Designing a minibinder for signal peptidase I

The target is signal peptidase I from Vagococcus allomyrinae, possibly a single domain of it: MGGTTLFYSVKQVSGYGMMPSLRNKDVLVVQRRSELNRFDMVLLNNGLEEGFRRIIGLPGEKIRYQDDTLLIDEQPVDEKFIVDKINEYQAKGKNFTANVTLGEIVTEAKIPDGHYLVLGDNRPYTTDSRDYGLIKKSEIAGKVVLRLFPLEAAERF

The starting design is a 66-residue minibinder: QNEEEEEEEEEMREFLEELKKRFIKAIKKYPGDPEKRQNLLEAFELLEEAGFPEIARELREIFKKQ

In silico complex, binder last:
């Protein structure tokens, strides 16, 4: 029997760092010991008050933001989960995600093995890897797989 | 059984009990609200699709009695 038994917990969102994707008081199912992919929403165990962030950068990648465009190894990648906020901010002449490069966050040219770059979806109003650096895999408690409450917003991710 | 295995079994049990508790509360709160009752049925389907068919079945049975 392998050591990869999937486990679940019920967690409640606290705060606004993942708006609009996750709202304060949303009740989620979090799955432990699963494979982590780009754009998974994850629960962190590194002392953050809100607790949830989105994986943006994976091991081996170069990451930067330029004019609200995510560039992974210099290739643009769509961030559909925040497109409405990007459009709203650009209508006001502003970036929703401020320009940043991995070199401004850490000294490594690429994300090291076992590390992830995470951001809150509420880009201007959350603390994340831009502030505290990369997240070790061991600091990820699990990934969000379901929202159960409120019932009208129930969703499988 | 080692200590890690016992903790993992307890976590799954706690998860299932918390999940059931929250849904039972929701089932009992909106007995005459067609929109909320439809939302509950959709949530049970999500639970089944996500790999929790037994708890979805239990909740559907409780739901029918309301």
């Amino acid at each position: 029997m392998g050591g990869t038994t999937l486990f679940y917990s019920v967690k409640q969102v606290s705060g606004y760092g993942m708006m609009p994707s996750l709202r304060n008081k949303d009740v989620l199912v979090v799955q432990r010991r699963s494979e982590l992919n780009r754009f998974d929403m994850v629960l962190l165990n590194n002392g953050l008050e809100e607790g949830f962030r989105r994986i943006i950068g994976l091991p081996g990648e170069k990451i930067r933001y330029q004019d609200d465009t995510l560039l992974i190894d210099e290739q643009p990648v769509d961030e559909k989960f925040i497109v409405d906020k990007i459009n709203e901010y650009q209508a006001k002449g502003k970036n929703f995600t401020a320009n940043v490069t991995l070199g401004e966050i850490v000294t490594e040219a690429k994300i090291p093995d076992g590390h992830y770059l995470v951001l809150g979806d509420n880009r201007p109003y959350t603390t994340d890897s831009r502030d505290y650096g990369l997240i070790k895999k061991s600091e990820i408690a699990g990934k969000v797989v379901l929202r159960l409450f409120p019932l009208e917003a129930a969703e499988r991710f | 059984q080692n200590e890690e295995e016992e903790e993992e079994e307890e976590e799954m049990r706690e998860f299932l009990e918390e999940l059931k508790k929250r849904f039972i509360k929701a089932i009992k709160k909106y007995p005459g609200d067609p929109e909320k009752r439809q939302n509950l049925l959709e949530a049970f389907e999500l639970l089944e699709e996500a790999g929790f068919p037994e708890i979805a079945r239990e909740l559907r049975e409780i739901f029918k009695k309301q």

The site is a largely hydrophobic stretch of target strands, including Y8, V10, V27, V29, L146, L148 and F149, bordered by loops carrying R33, L151, E152 and R156. The binder meets it with two helices and a loop. All structures and outcomes here are computed, and none has been checked by experiment. Each variant is compared with the template, the best design so far, and mutations are always in the binder.

1. Problem: What does E18A/A50G, one mutation in each helix, do to binding? Solution: Predicted binding is greatly reduced. A18 gives up the contact E18 makes with target V10, while G50 leaves target L146 and only grazes Y8. The binder shifts, losing its salt bridges to target R32 and R33. Both mutations remove packing surface, and glycine may also loosen the helix.

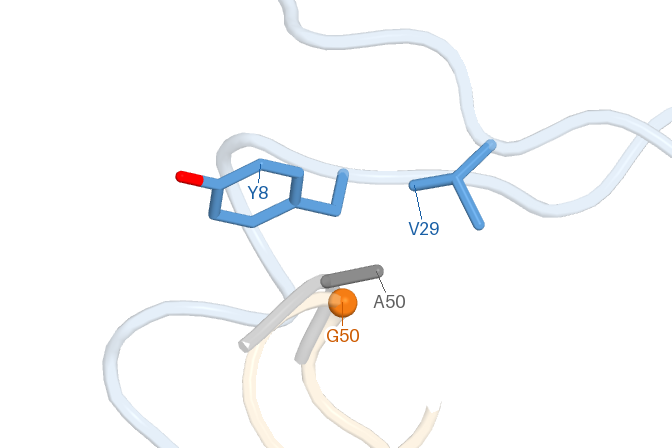
A50G near target Y8 and V29, with the old binder laid onto the new pose; in close-ups the old side chain is gray, the new one orange and the target blue. Dashes in these pictures mark polar contacts in a single prediction; the text follows the consensus of the predictions, so the two can differ.

2. Problem: Suppose R22Y/N39L, in helices 1 and 2, were present. Would this be a poorer binder? Solution: No, it is predicted to be a better one. Y22 meets the same target residues as arginine, V10, V27 and F149, but an aromatic ring plausibly suits that nonpolar patch better than a charge. L39 keeps target L151 and adds E152. Either mutation could be responsible, and both enter the template.

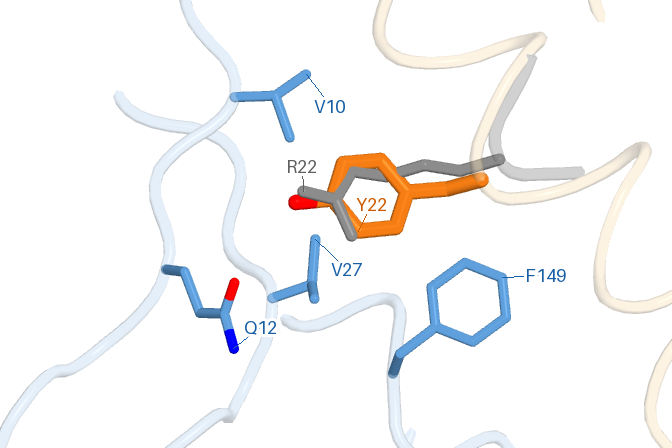
R22Y with target V10, Q12, V27 and F149.

3. Problem: Which way does F15W/L47Y, one in each helix, shift affinity? Solution: Sharply downward, by prediction. In the template, F15 lies against target Y8, S9, V10 and V29, and L47 against L148. The variant cannot be placed reliably, so its contacts are unknown, but the larger side chains may not fit.

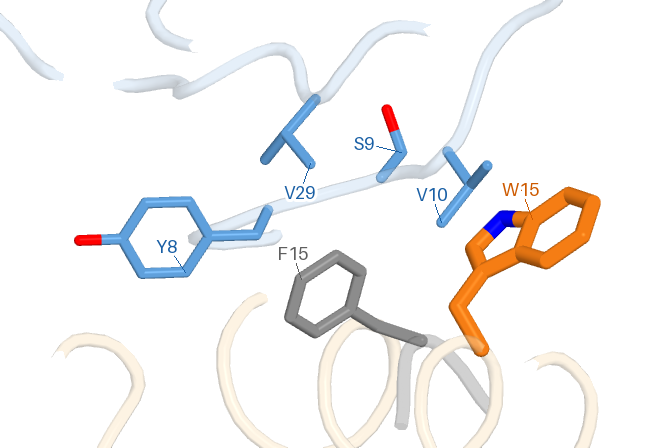
F15W, with the variant laid onto the template's pose, beside target Y8, S9, V10 and V29.

4. Problem: Summarise the consequence of E7A in helix 1 with L47M in helix 2. Solution: Computed binding is much weaker. Position 7 has no lasting target contact either way, and M47 still touches target L148. Binder L46 loses target R156 while L19 gains V10. These small changes do not explain so large a drop.

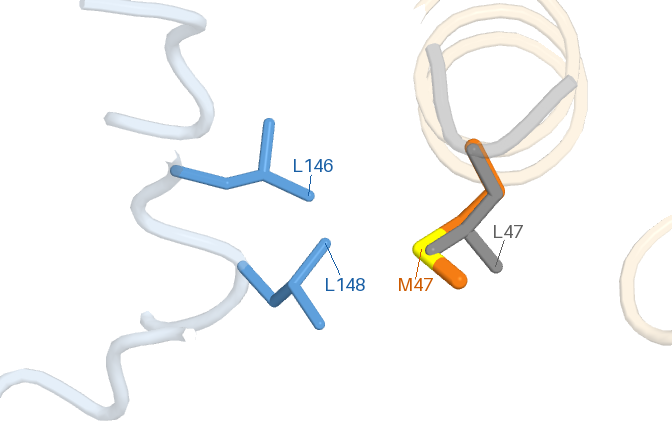
L47M with target L146 and L148.

5. Problem: Would F23M/F52L, in helix 1 and the loop, make a poorer binder? Solution: Yes, a far poorer one in the prediction. M23 retains target L148 and F149, and L52 retains Y8. Around them the packing rearranges: binder L19 loses L148, and L47 replaces A50 against L146. The two rings may fill space that aliphatic side chains cannot.

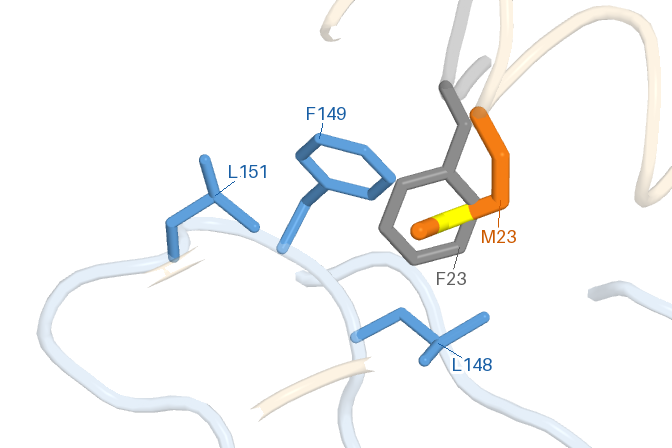
F23M with target L148, F149 and L151.

6. Problem: Predict how E7I/L46Y, in helices 1 and 2, moves affinity. Solution: Affinity is expected to fall steeply. Position 7 stays clear of the target. L46 spans target L146, A154, E155 and R156, whereas Y46 reaches only A154, suggesting that a long, rigid ring sits badly here.

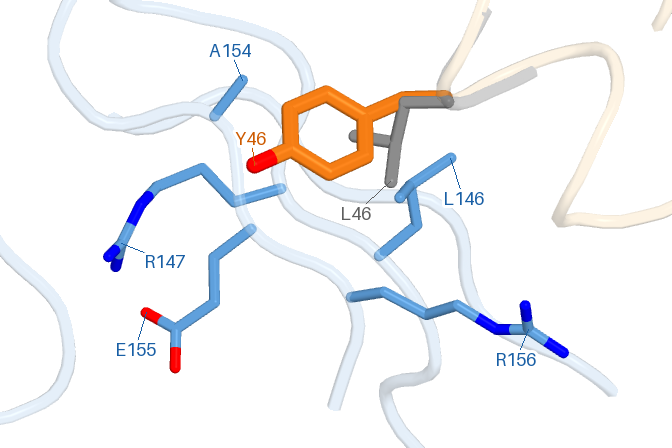
L46Y with target L146, R147, A154, E155 and R156.

7. Problem: What follows from F23L/K36M, one in each helix? Solution: Predicted binding is severely reduced. The template's F23 covers target L148 and F149, and K36 forms a salt bridge with E152. No dependable pose emerges for the variant. Leucine offers less surface and methionine has no charge, so either could contribute.

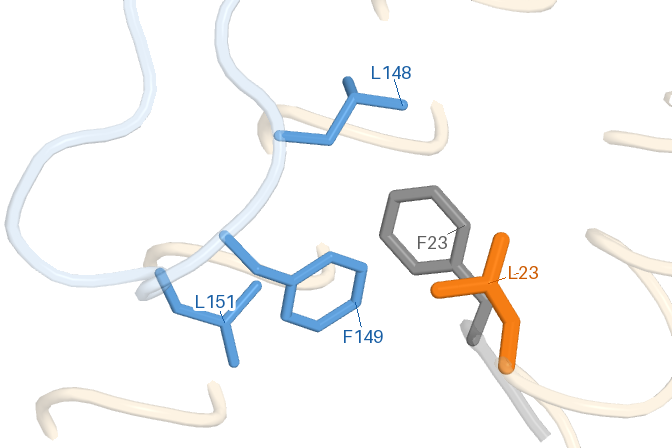
F23L, with the variant laid onto the template's pose, beside target L148, F149 and L151.

8. Problem: Suppose helix 1 carried E6R/E18D. Would binding suffer? Solution: No, it is modelled as about as good as before. Position 6 has no stable target contact, which may be why its charge can be reversed. D18, though shorter than glutamate, still reaches target V10. The template stays unchanged.

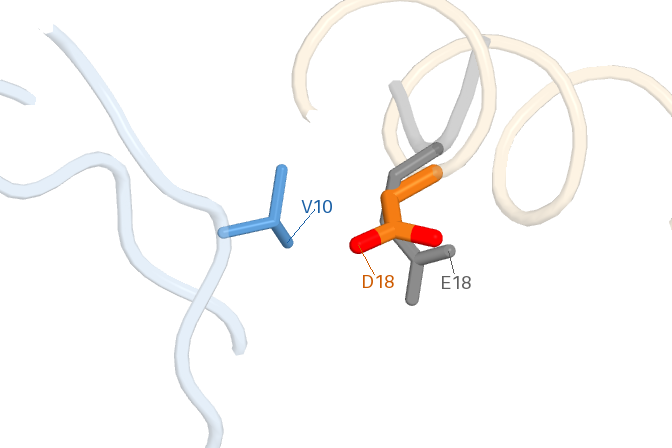
E18D with target V10.

9. Problem: In which direction does E7I/L19F, both in helix 1, take affinity? Solution: Predicted affinity drops a long way. I7 again stays off the target. F19 keeps target L148 and adds V10, but the binder shifts: F15 loses target V29, E18 loses V10, and L46 loses R156. The ring may gain its contact by displacing its neighbours.

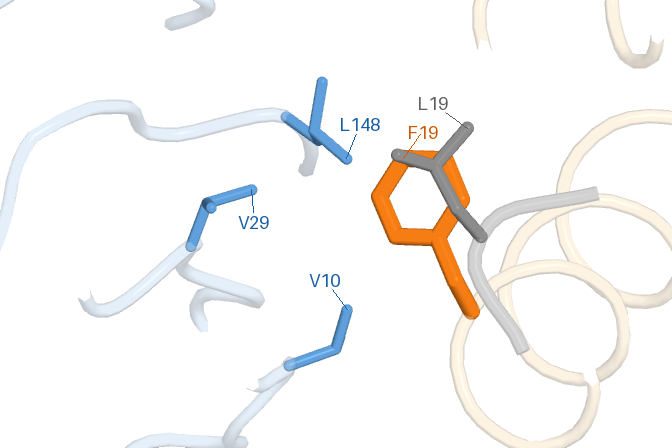
L19F with target V10, V29 and L148.

10. Problem: Sum up the effect of E8K/L46F, in helices 1 and 2. Solution: Modelled binding is far weaker. K8 still touches target F7 but brings a positive charge close to R33. F46 keeps target L146 and R156 while losing A154 and E155, and binder E49 loses its backbone hydrogen bond with R156. Repulsion and another ill-fitting ring at 46 are both plausible causes.

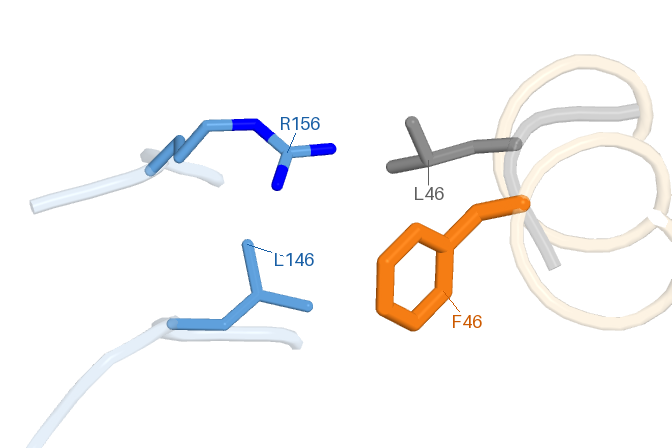
L46F near target L146 and R156, with the old binder laid onto the new pose.

11. Problem: Would E4W/K36R, one in each helix, leave a poorer binder? Solution: No, predicted binding is about the same. Neither E4 in this template nor W4 holds a target contact, and R36 preserves lysine's salt bridge with target E152. Either positive side chain seems to serve, and the template is kept.

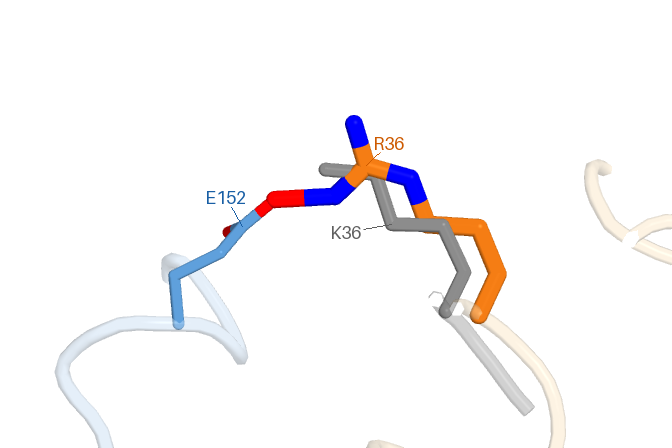
K36R with target E152.

12. Problem: Where does F15I/L40M, in helices 1 and 2, send affinity? Solution: Downward, according to the prediction. I15 merely brushes target T5, Y8 and V10, and M40 scarcely reaches L151, which leucine rests against. Despite new contacts elsewhere, binder Y22, F23 and A26 each lose one. Isoleucine probably cannot cover the strand as phenylalanine does.

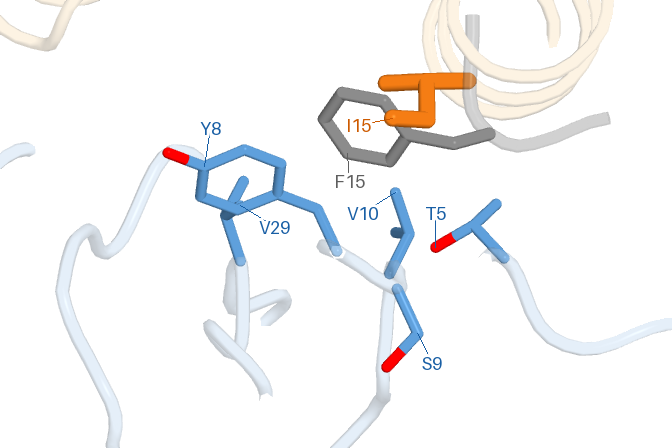
F15I with target T5, Y8, S9, V10 and V29.

13. Problem: Describe the consequence of Y22F/L39H, one in each helix. Solution: Computed binding is reduced. F22 still meets target V10, V27 and F149, and H39 still meets L151 and E152, so the contacts offer no explanation. The missing hydroxyl at 22 or the greater polarity at 39 might matter.

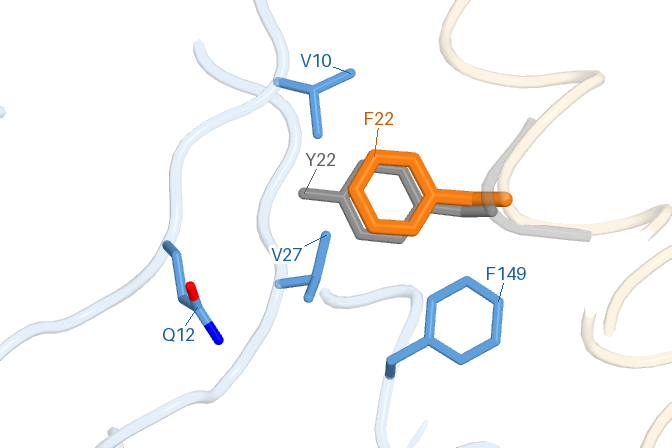
Y22F with target V10, Q12, V27 and F149.

14. Problem: With F15V/A50E, in helices 1 and 2, would the binder be poorer? Solution: Yes, it is predicted to be much poorer. V15 keeps only target Y8, abandoning S9, V10 and V29. E50 retains target L146 and gains a salt bridge with R156, though binder E49 loses its hydrogen bond there. The new ion pair apparently cannot offset these losses.

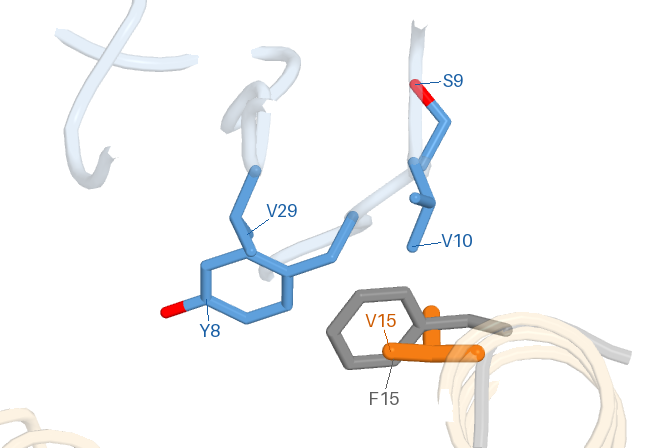
F15V with target Y8, S9, V10 and V29.

15. Problem: Predict the shift in affinity from E8Q/E11N, both in helix 1. Solution: Upward; computed affinity rises. In the template, E8 touches only target F7, and E11 has no persistent partner. Q8 keeps F7, adds T5 and hydrogen-bonds to the backbone of L6. N11 meets F7 and hydrogen-bonds to the backbone of Y8. Binder E7 now also reaches F7, and E4 regains the starting design's salt bridge with R33. Amides can donate hydrogen bonds as well as accept them, which probably suits this exposed backbone. Both mutations join the template.

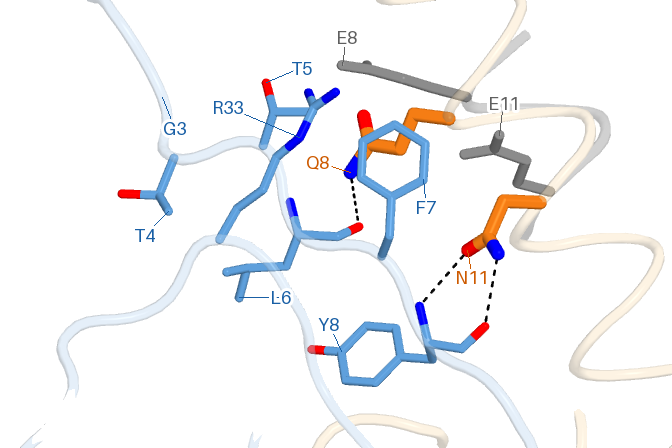
E8Q/E11N with target G3, T4, T5, L6, F7, Y8 and R33.

16. Problem: What does E49Y/F52H, in helix 2 and the loop, do to binding? Solution: Predicted binding is greatly reduced. The binder adopts a different pose, with Y49 against target T4 and the backbone hydrogen bond to R156 gone. H52 loses the contact phenylalanine makes with target Y8, perhaps because it is smaller and more polar.

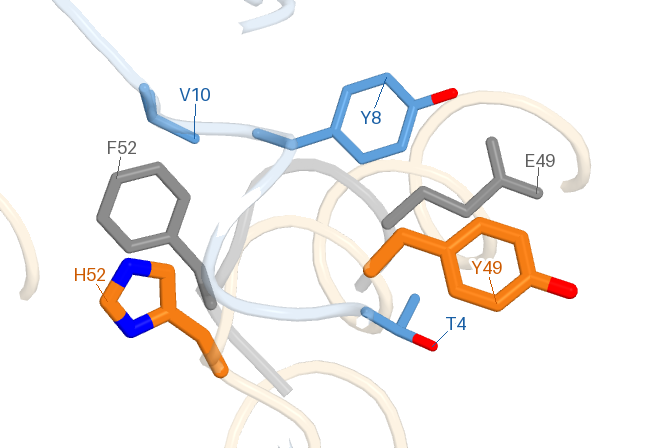
E49Y/F52H near target T4, Y8 and V10, with the old binder laid onto the new pose.

The best design is variant 15, carrying E8Q/E11N/R22Y/N39L. Its modelled interface is confident, and it is predicted to bind far better than the start: QNEEEEEQEENMREFLEELKKYFIKAIKKYPGDPEKRQLLLEAFELLEEAGFPEIARELREIFKKQ

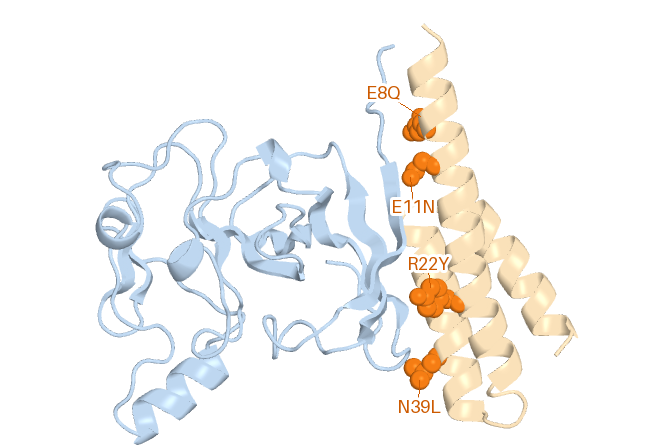
The final complex, with the target pale blue, the binder pale orange and side chains that differ from the start as orange spheres.

What does this target want? Because mutations come in pairs, preferences at single positions remain inferences. The predictions favor a closely fitted hydrophobic centre: binder F15 across target Y8, S9, V10 and V29, Y22 against V10, V27 and F149, F23 over L148 and F149, and F52 beside Y8. Leucines suit the positions around these rings, with 19 and 47 at target L148, 39 and 40 at L151, and 46 between L146 and the loop from A154 to R156.

At the edges, the predictions favor amides at binder 8 and 11 for the target backbone at L6 and Y8, lysine or arginine at 36 for E152, and glutamate or aspartate at 18 beside V10. E49 and A50 are worth keeping near target R156 and L146. Positions 4 and 6 look tolerant in the template where they are varied, but every variant that replaces E7 fares badly, possibly because of the accompanying mutation.

The predictions argue against resizing F15, replacing F23 or F52, putting rings at 19, 46 or 47, and placing a positive charge at 8 near target R33.